# Reading an antibody interface on a secreted protein

The target, a secreted protein: MKYLTRTLCLTLLLSPLAQASSEAAWQQHDKNLQQACLQASGLKAVKVVGKPIMYDDSVDYDALLLEGSYPQKHMKNQLGRELCLYQRQSGKAVVSEADQLRVVK

The starting antibody Fv: VH: EVKLLESGGGLVKPGGSLKLSCTASGITVSYSFMSWVRQIPEKRLEWVASIFPSGDIEYPDSVAGRFTISRDNVRNILYLQMSSLRSEDTALYYCARGVDLRYWGQGTLVTVSS VL: DIVMTQAAFSNPVTLGTSASISCRSTKSLINDNGLIFLYWYLQKPGQSPQLLIYQNFKRASGVPNRFSSSGSGTDFTLRISRVEAEDVGVYYCAQNAEGPLTFGGGTKLEIK

Here is the predicted structure of the unmutated complex.
Amino acid sequence: MKYLTRTLCLTLLLSPLAQASSEAAWQQHDKNLQQACLQASGLKAVKVVGKPIMYDDSVDYDALLLEGSYPQKHMKNQLGRELCLYQRQSGKAVVSEADQLRVVK
Amino acid sequence: EVKLLESGGGLVKPGGSLKLSCTASGITVSYSFMSWVRQIPEKRLEWVASIFPSGDIEYPDSVAGRFTISRDNVRNILYLQMSSLRSEDTALYYCARGVDLRYWGQGTLVTVSS
Amino acid sequence: DIVMTQAAFSNPVTLGTSASISCRSTKSLINDNGLIFLYWYLQKPGQSPQLLIYQNFKRASGVPNRFSSSGSGTDFTLRISRVEAEDVGVYYCAQNAEGPLTFGGGTKLEIK
């Protein structure tokens, strides 16, 4: 029985990288962006305001406005705003106080 | 670029009054947490007043009833009205912006002496 | 009020080596939400204070990664790796976990 075919499966076509090029990759990016920004926030009951501003790859940052309440009791539940900068390559987010930013109608 | 510039410091006798100003550019004072912080030169920092974007105001007990923080939203100026001044109020007075005190002015010196 | 305590001087360090600056609070700086409200400021000679580290030990924008902060609810350490001549100044810790906002007395970084 020397004709038993041992098929070498070429797994190159099944690489996870090819599967990540779809619209699912964009949905995961939005989820990662939102999750990283909310985790980096210093506010309580924090929520996303509006849509992200995405810079090109030469800048490698997305910006997202956050809104919530200051968690310290002496801050009297004062409304706070933060600007989140999310670096796409590292997946890291940093926030800065942004109380003077307003959504313009 | 954010810039904060304090003015109005000077020499005053105990029991006297001064009004400090902080002229701001690159930010809108009425939308910002604004604070006054004082320092005996190269020594202790002490918070003395804050005004919230909402207009709520906070003071420590050491200055409550003697100092008043206010703002002029049209001219974009923060004020500190100081009255019943004491020798222990002698300090360099800084204007600062943000809940994390990220932006500071250069300070204006207040000297309370006989 | 929460009292913040620092030694007035650090142990002297040689340029290019590491320095550590300690800060203690009389009460935990961890809020009910688990956030840590500790801050570090540097005042260089003749300058205003500048923010180095804010909430949850995050570096302020433009602060080199050789600055880091660590600690638990009442004991905190600012570490400066590869100390440079421009790092000379007074380092203040501060808390905003509970009003009033309070500062430590400052620690002067000494270089041999």

The site comprises the target's Tyr70–Arg81 and Val95–Arg102 stretches, plus Ala40 and Gly42. Each chain is numbered sequentially, without an antibody numbering scheme. All structures and binding outcomes here come from computation, not experiment. Each mutant is built on and compared with the template, the best design so far.

## Around the rim and at His74

Light-chain Leu35 rests against target Gly42. L35R is predicted to leave binding about the same. Arginine keeps that contact and hydrogen-bonds to the backbone of target Gln39 and Ser41, perhaps gaining little because water serves those groups equally well.

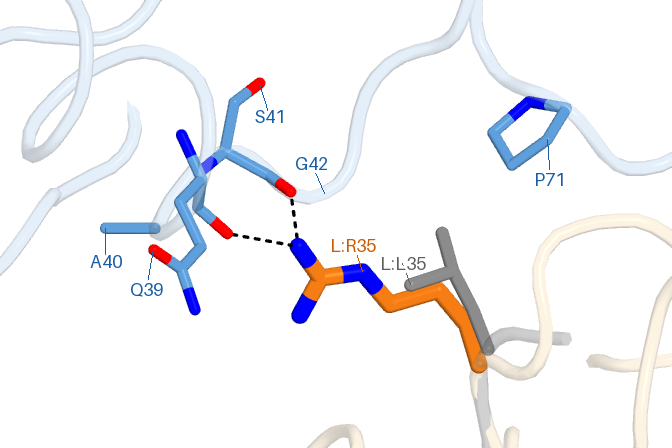
Light-chain L35R near target Gln39, Ser41 and Gly42, with the old side chain gray, the new one orange and target residues blue. In every panel, a dashed line is a polar contact in that particular model; the text goes by what most predictions agree on, which may be fewer bonds.

Heavy-chain Pro53 only grazes target Gln78 and Asp99. With P53K, predicted binding hardly moves. Lysine forms a salt bridge with Asp99 and a hydrogen bond to the target's Leu79 backbone, though the cost of immobilizing a flexible side chain may offset both.

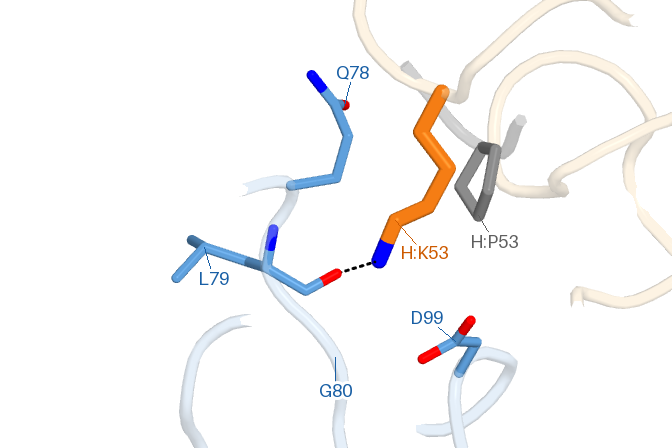
Heavy-chain P53K beside target Leu79 and Asp99.

Light-chain Tyr54 hydrogen-bonds to the backbone of target Val95, while light-chain Asn96 bonds to target His74 and, through a backbone hydrogen bond, to Gln72. The double mutation Y54F/N96K is predicted to impair binding severely, and no reliable pose emerges. Phenylalanine lacks the bonding hydroxyl and lysine may be too long for its place, but their effects cannot be separated.

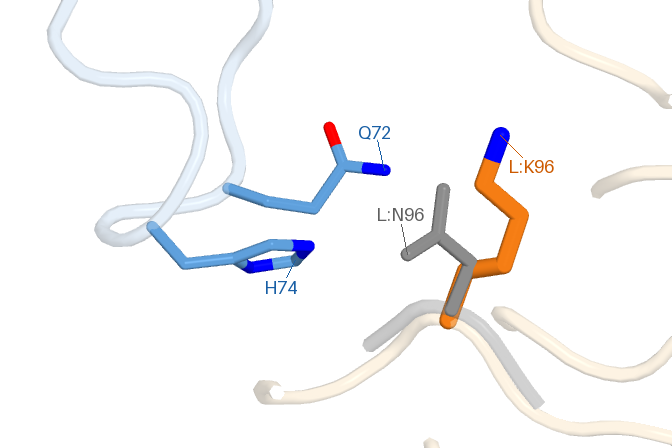
Light-chain N96K, laid onto the template's pose, near target Gln72 and His74.

Heavy-chain Tyr31 lies against target Gln100 and Arg102. Y31R makes no appreciable difference to predicted binding. The arginine sits near the like charge of Arg102, and heavy-chain Thr28 loses its backbone hydrogen bond to Gln100, so this edge seems forgiving.

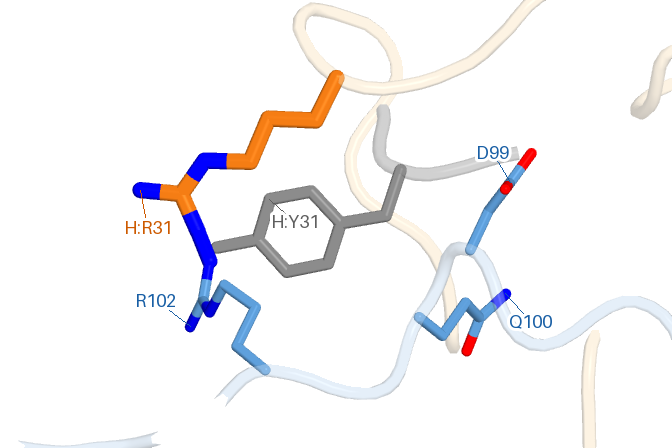
Heavy-chain Y31R near target Gln100 and Arg102.

N96T changes only light-chain Asn96, the partner of target Gln72 and His74. It is predicted to impair binding, with the pose left uncertain. Threonine is polar too, but its shorter, branched side chain may not reproduce the amide's bond to His74.

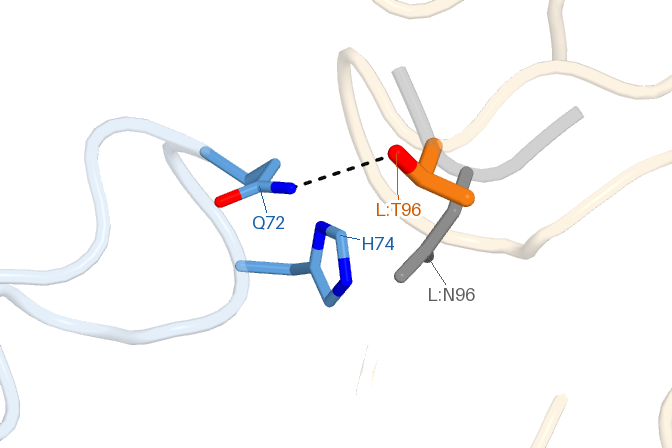
Light-chain N96T beside target Gln72 and His74.

Light-chain Phe37 packs against target Pro71 and Gln72. The prediction for F37P is impaired binding, without a dependable pose. Proline removes a broad aromatic surface and constrains the backbone, either of which could unsettle CDR-L1.

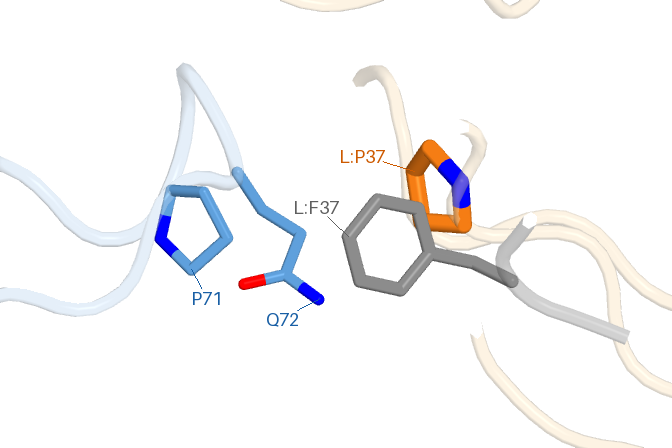
Light-chain F37P next to target Pro71 and Gln72.

## CDR-H2 and the CDR3 loops

Heavy-chain Asp56 makes only glancing contact with target Lys76 and Gln78. D56V is predicted to improve binding, and this mutant becomes the template. Valine packs against Gln78, plausibly offering useful nonpolar surface where a charge did little. The gain comes despite lost contacts between heavy-chain Phe33 and target Met75, light-chain Tyr54 and target Val95, and light-chain Lys58 and target Ala40.

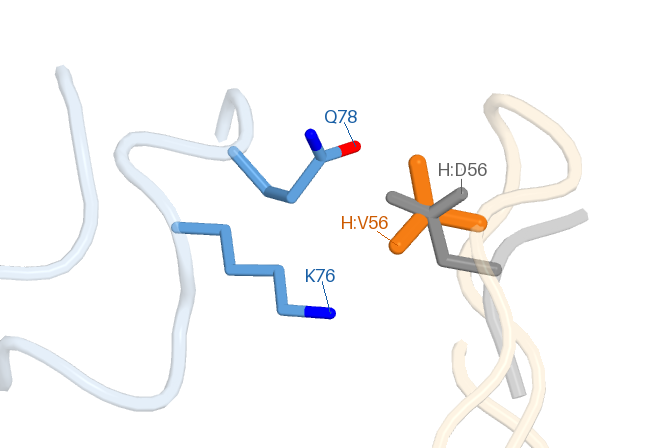
Heavy-chain D56V beside target Lys76 and Gln78.

In this template, heavy-chain Pro53 has no consistent target contact, and light-chain Glu98 just brushes target His74. Mutating both, P53Y/E98D, is predicted to impair binding greatly. No trustworthy pose results, and such slight original contacts do not explain the loss.

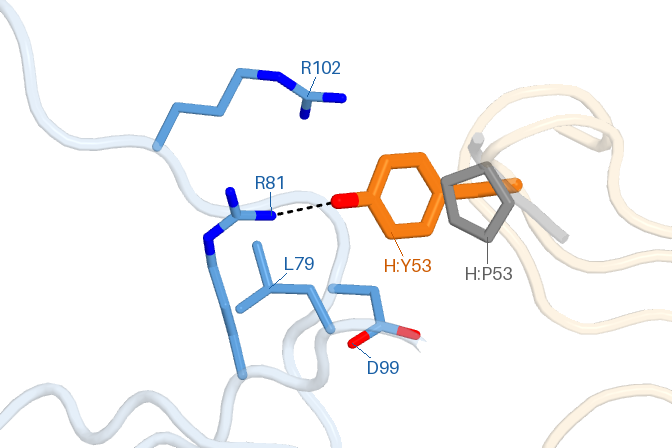
Heavy-chain P53Y near target Leu79, Arg81, Asp99 and Arg102.

Heavy-chain Val99 sits against target Tyr70 and Met75. Trimming it with V99A leaves predicted binding essentially unchanged, so the valine stays. Alanine keeps Tyr70, loses Met75 and gains a backbone hydrogen bond to target Glu97. Heavy-chain Phe33 regains Met75 and makes a backbone hydrogen bond to target Asp99, while light-chain Tyr54 recovers its bond to Val95. These adjustments may compensate for the smaller side chain.

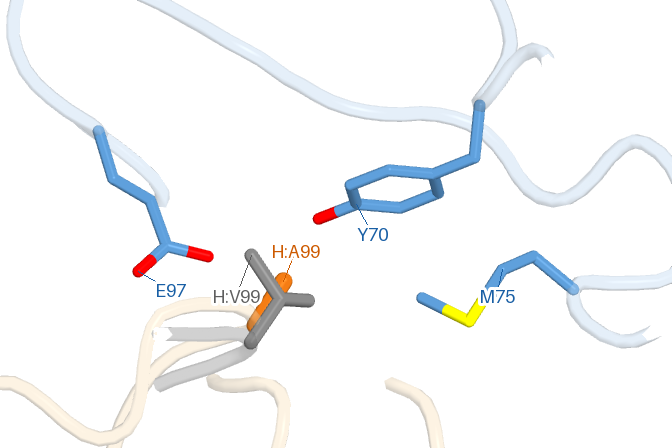
Heavy-chain V99A among target Tyr70, Met75 and Glu97.

V99A/N96D combines that heavy-chain mutation at target Tyr70 and Met75 with replacement of light-chain Asn96, which bonds to Gln72 and His74. The pair is predicted to impair binding and gives no clear pose. Since V99A alone is neutral, suspicion falls on N96D. Aspartate resembles asparagine in shape, but adds a charge and loses a hydrogen-bond donor.

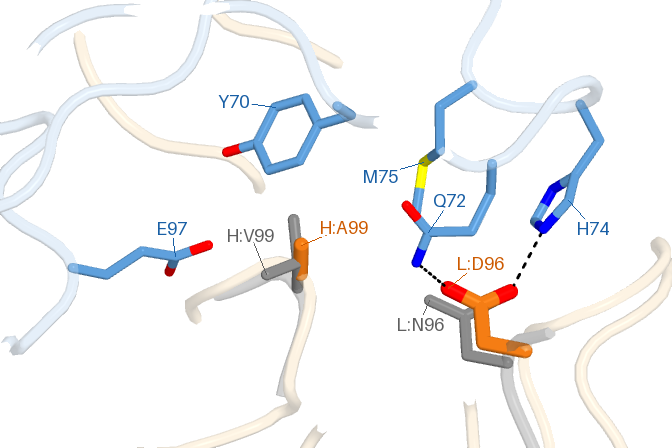
Light-chain N96D and heavy-chain V99A with target Tyr70, Gln72, His74, Met75 and Glu97.

## The aromatic contacts and CDR-H1

Heavy-chain Phe52 covers target Met75 and Gln78, and light-chain Phe37 now leans on Gln72. Replacing both through F52D/F37N is predicted to impair binding, and the model finds no convincing placement. Small polar side chains probably cannot supply the rings' packing, though neither mutation is tested alone.

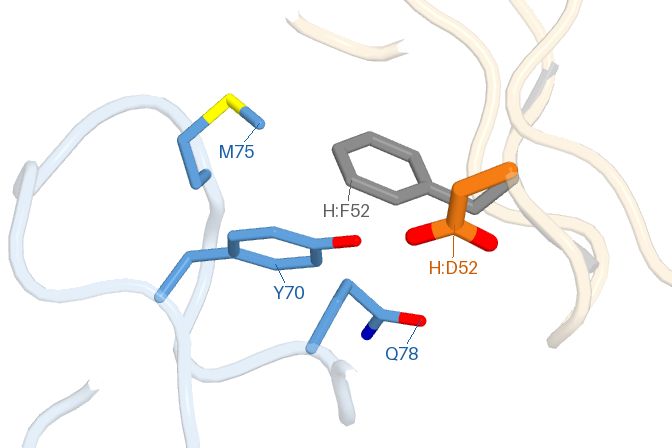
Heavy-chain F52D, laid onto the template's pose, near target Tyr70, Met75 and Gln78.

Heavy-chain Thr28 and Ser32 both hydrogen-bond to target Gln100, the former by a backbone bond. For T28S/S32E, the prediction is impaired binding and an unresolved pose. Glutamate might crowd a space that suits serine, but a contribution from T28S cannot be excluded.

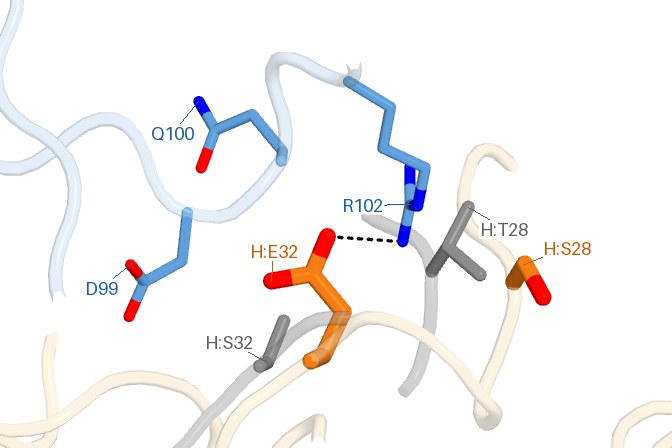
Heavy-chain T28S/S32E near target Asp99, Gln100 and Arg102.

T28I/F37H alters heavy-chain Thr28, bonded to target Gln100, and light-chain Phe37, packed against target Gln72. Binding is predicted to be greatly impaired, with no credible pose. Histidine's smaller, more polar ring may pack poorly, or isoleucine may disturb CDR-H1.

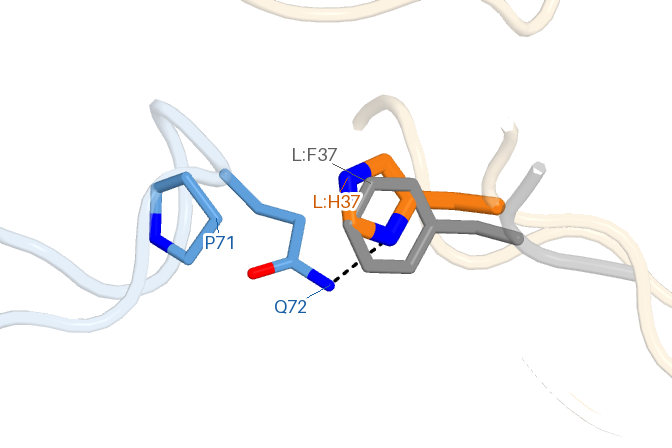
Light-chain F37H next to target Pro71 and Gln72.

## CDR-H2 along Lys76 and Gln78

Heavy-chain Val56 packs against target Gln78. V56N is predicted to impair binding sharply and leaves the pose undetermined. Asparagine is uncharged yet, like aspartate, fares worse than valine. This suggests the position benefits from nonpolar packing rather than simply from losing a charge.

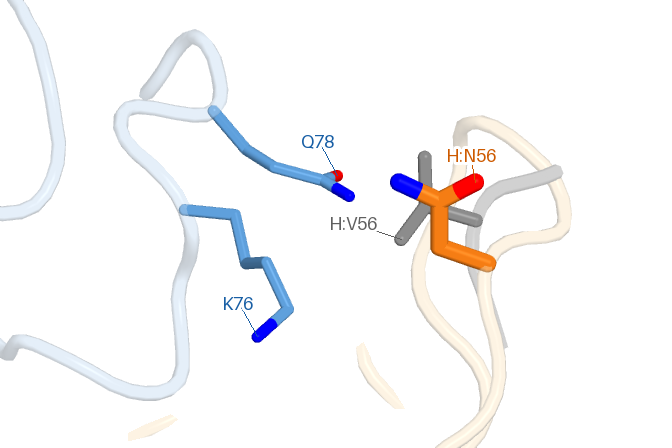
Heavy-chain V56N beside target Lys76 and Gln78.

Heavy-chain Pro53 lacks a stable target contact, whereas heavy-chain Glu58 packs against target Lys76 and forms a salt bridge with it. P53K/E58L is predicted to improve binding greatly, and becomes the template. Lys53 packs against target Asp99 and forms a salt bridge with it, despite the nearby positive charge of target Arg81. Leu58 gives up the salt bridge but keeps the packing, probably along the hydrocarbon stem of Lys76. Heavy-chain Phe33 also regains target Met75. P53K was neutral in the starting design and E58L is never tested alone, so the gain could reflect leucine, the pairing, or a context that now includes Val56.

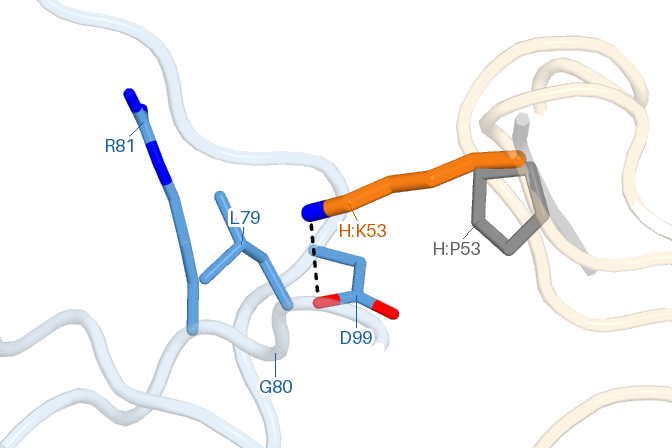
Heavy-chain P53K near target Leu79, Arg81 and Asp99.

Heavy-chain Ser54 hydrogen-bonds to target Gln78. S54D is predicted to impair binding severely. Aspartate still bonds to Gln78, and light-chain Tyr54 regains its bond to target Val95, but heavy-chain Phe52 loses its packing on target Tyr70 and heavy-chain Val56 its packing on Gln78. The larger, charged side chain may shift the loop at its neighbors' expense.

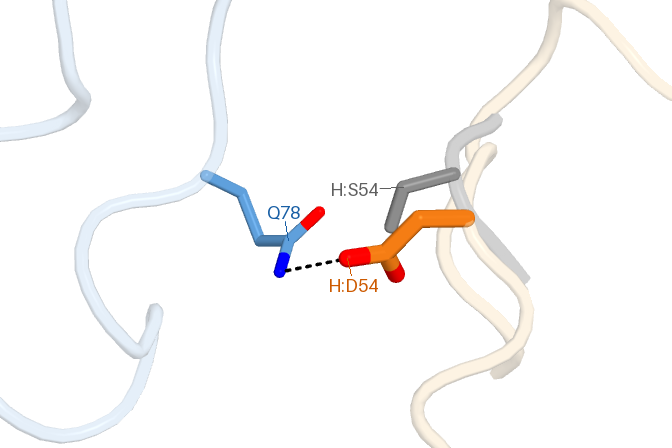
Heavy-chain S54D beside target Gln78.

## What the target asks of a binder

The best design carries heavy-chain P53K/D56V/E58L. It is predicted to bind far better than the starting antibody, and its modelled interface is moderately confident.

Its sequence: VH: EVKLLESGGGLVKPGGSLKLSCTASGITVSYSFMSWVRQIPEKRLEWVASIFKSGVILYPDSVAGRFTISRDNVRNILYLQMSSLRSEDTALYYCARGVDLRYWGQGTLVTVSS VL: DIVMTQAAFSNPVTLGTSASISCRSTKSLINDNGLIFLYWYLQKPGQSPQLLIYQNFKRASGVPNRFSSSGSGTDFTLRISRVEAEDVGVYYCAQNAEGPLTFGGGTKLEIK

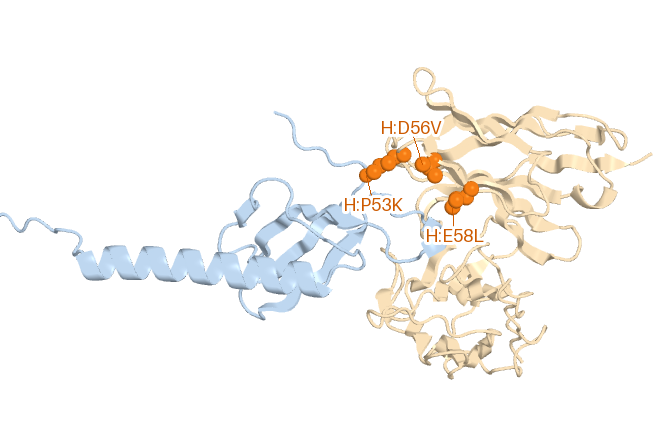
The final complex, with the target pale blue, the antibody pale orange and side chains that differ from the start as orange spheres.

The predictions favor a CDR-H2 that meets target Lys76 and Gln78 with nonpolar side chains, heavy-chain Leu58 and Val56, beside a small, neutral Ser54. In that setting they also favor heavy-chain Lys53, which reaches target Asp99. Heavy-chain Phe33, Phe52 and Val99 together cover target Tyr70 and Met75, with alanine tolerated at 99. On the light chain, the predictions favor Phe37 against target Pro71 and Gln72, and Asn96 at His74. Heavy-chain Arg97 pairs with target Glu97 but goes untested, while heavy-chain Thr28 and Ser32, which hold target Gln100, are best kept on the limited evidence of double mutants.

Light-chain position 35 and heavy-chain position 31 accept arginine without predicted benefit. The predictions argue against aspartate at heavy-chain 54, aspartate or asparagine at heavy-chain 56, and the replacements tried for light-chain Phe37 and Asn96. On this surface they favor preserving close packing over simply adding polar bonds.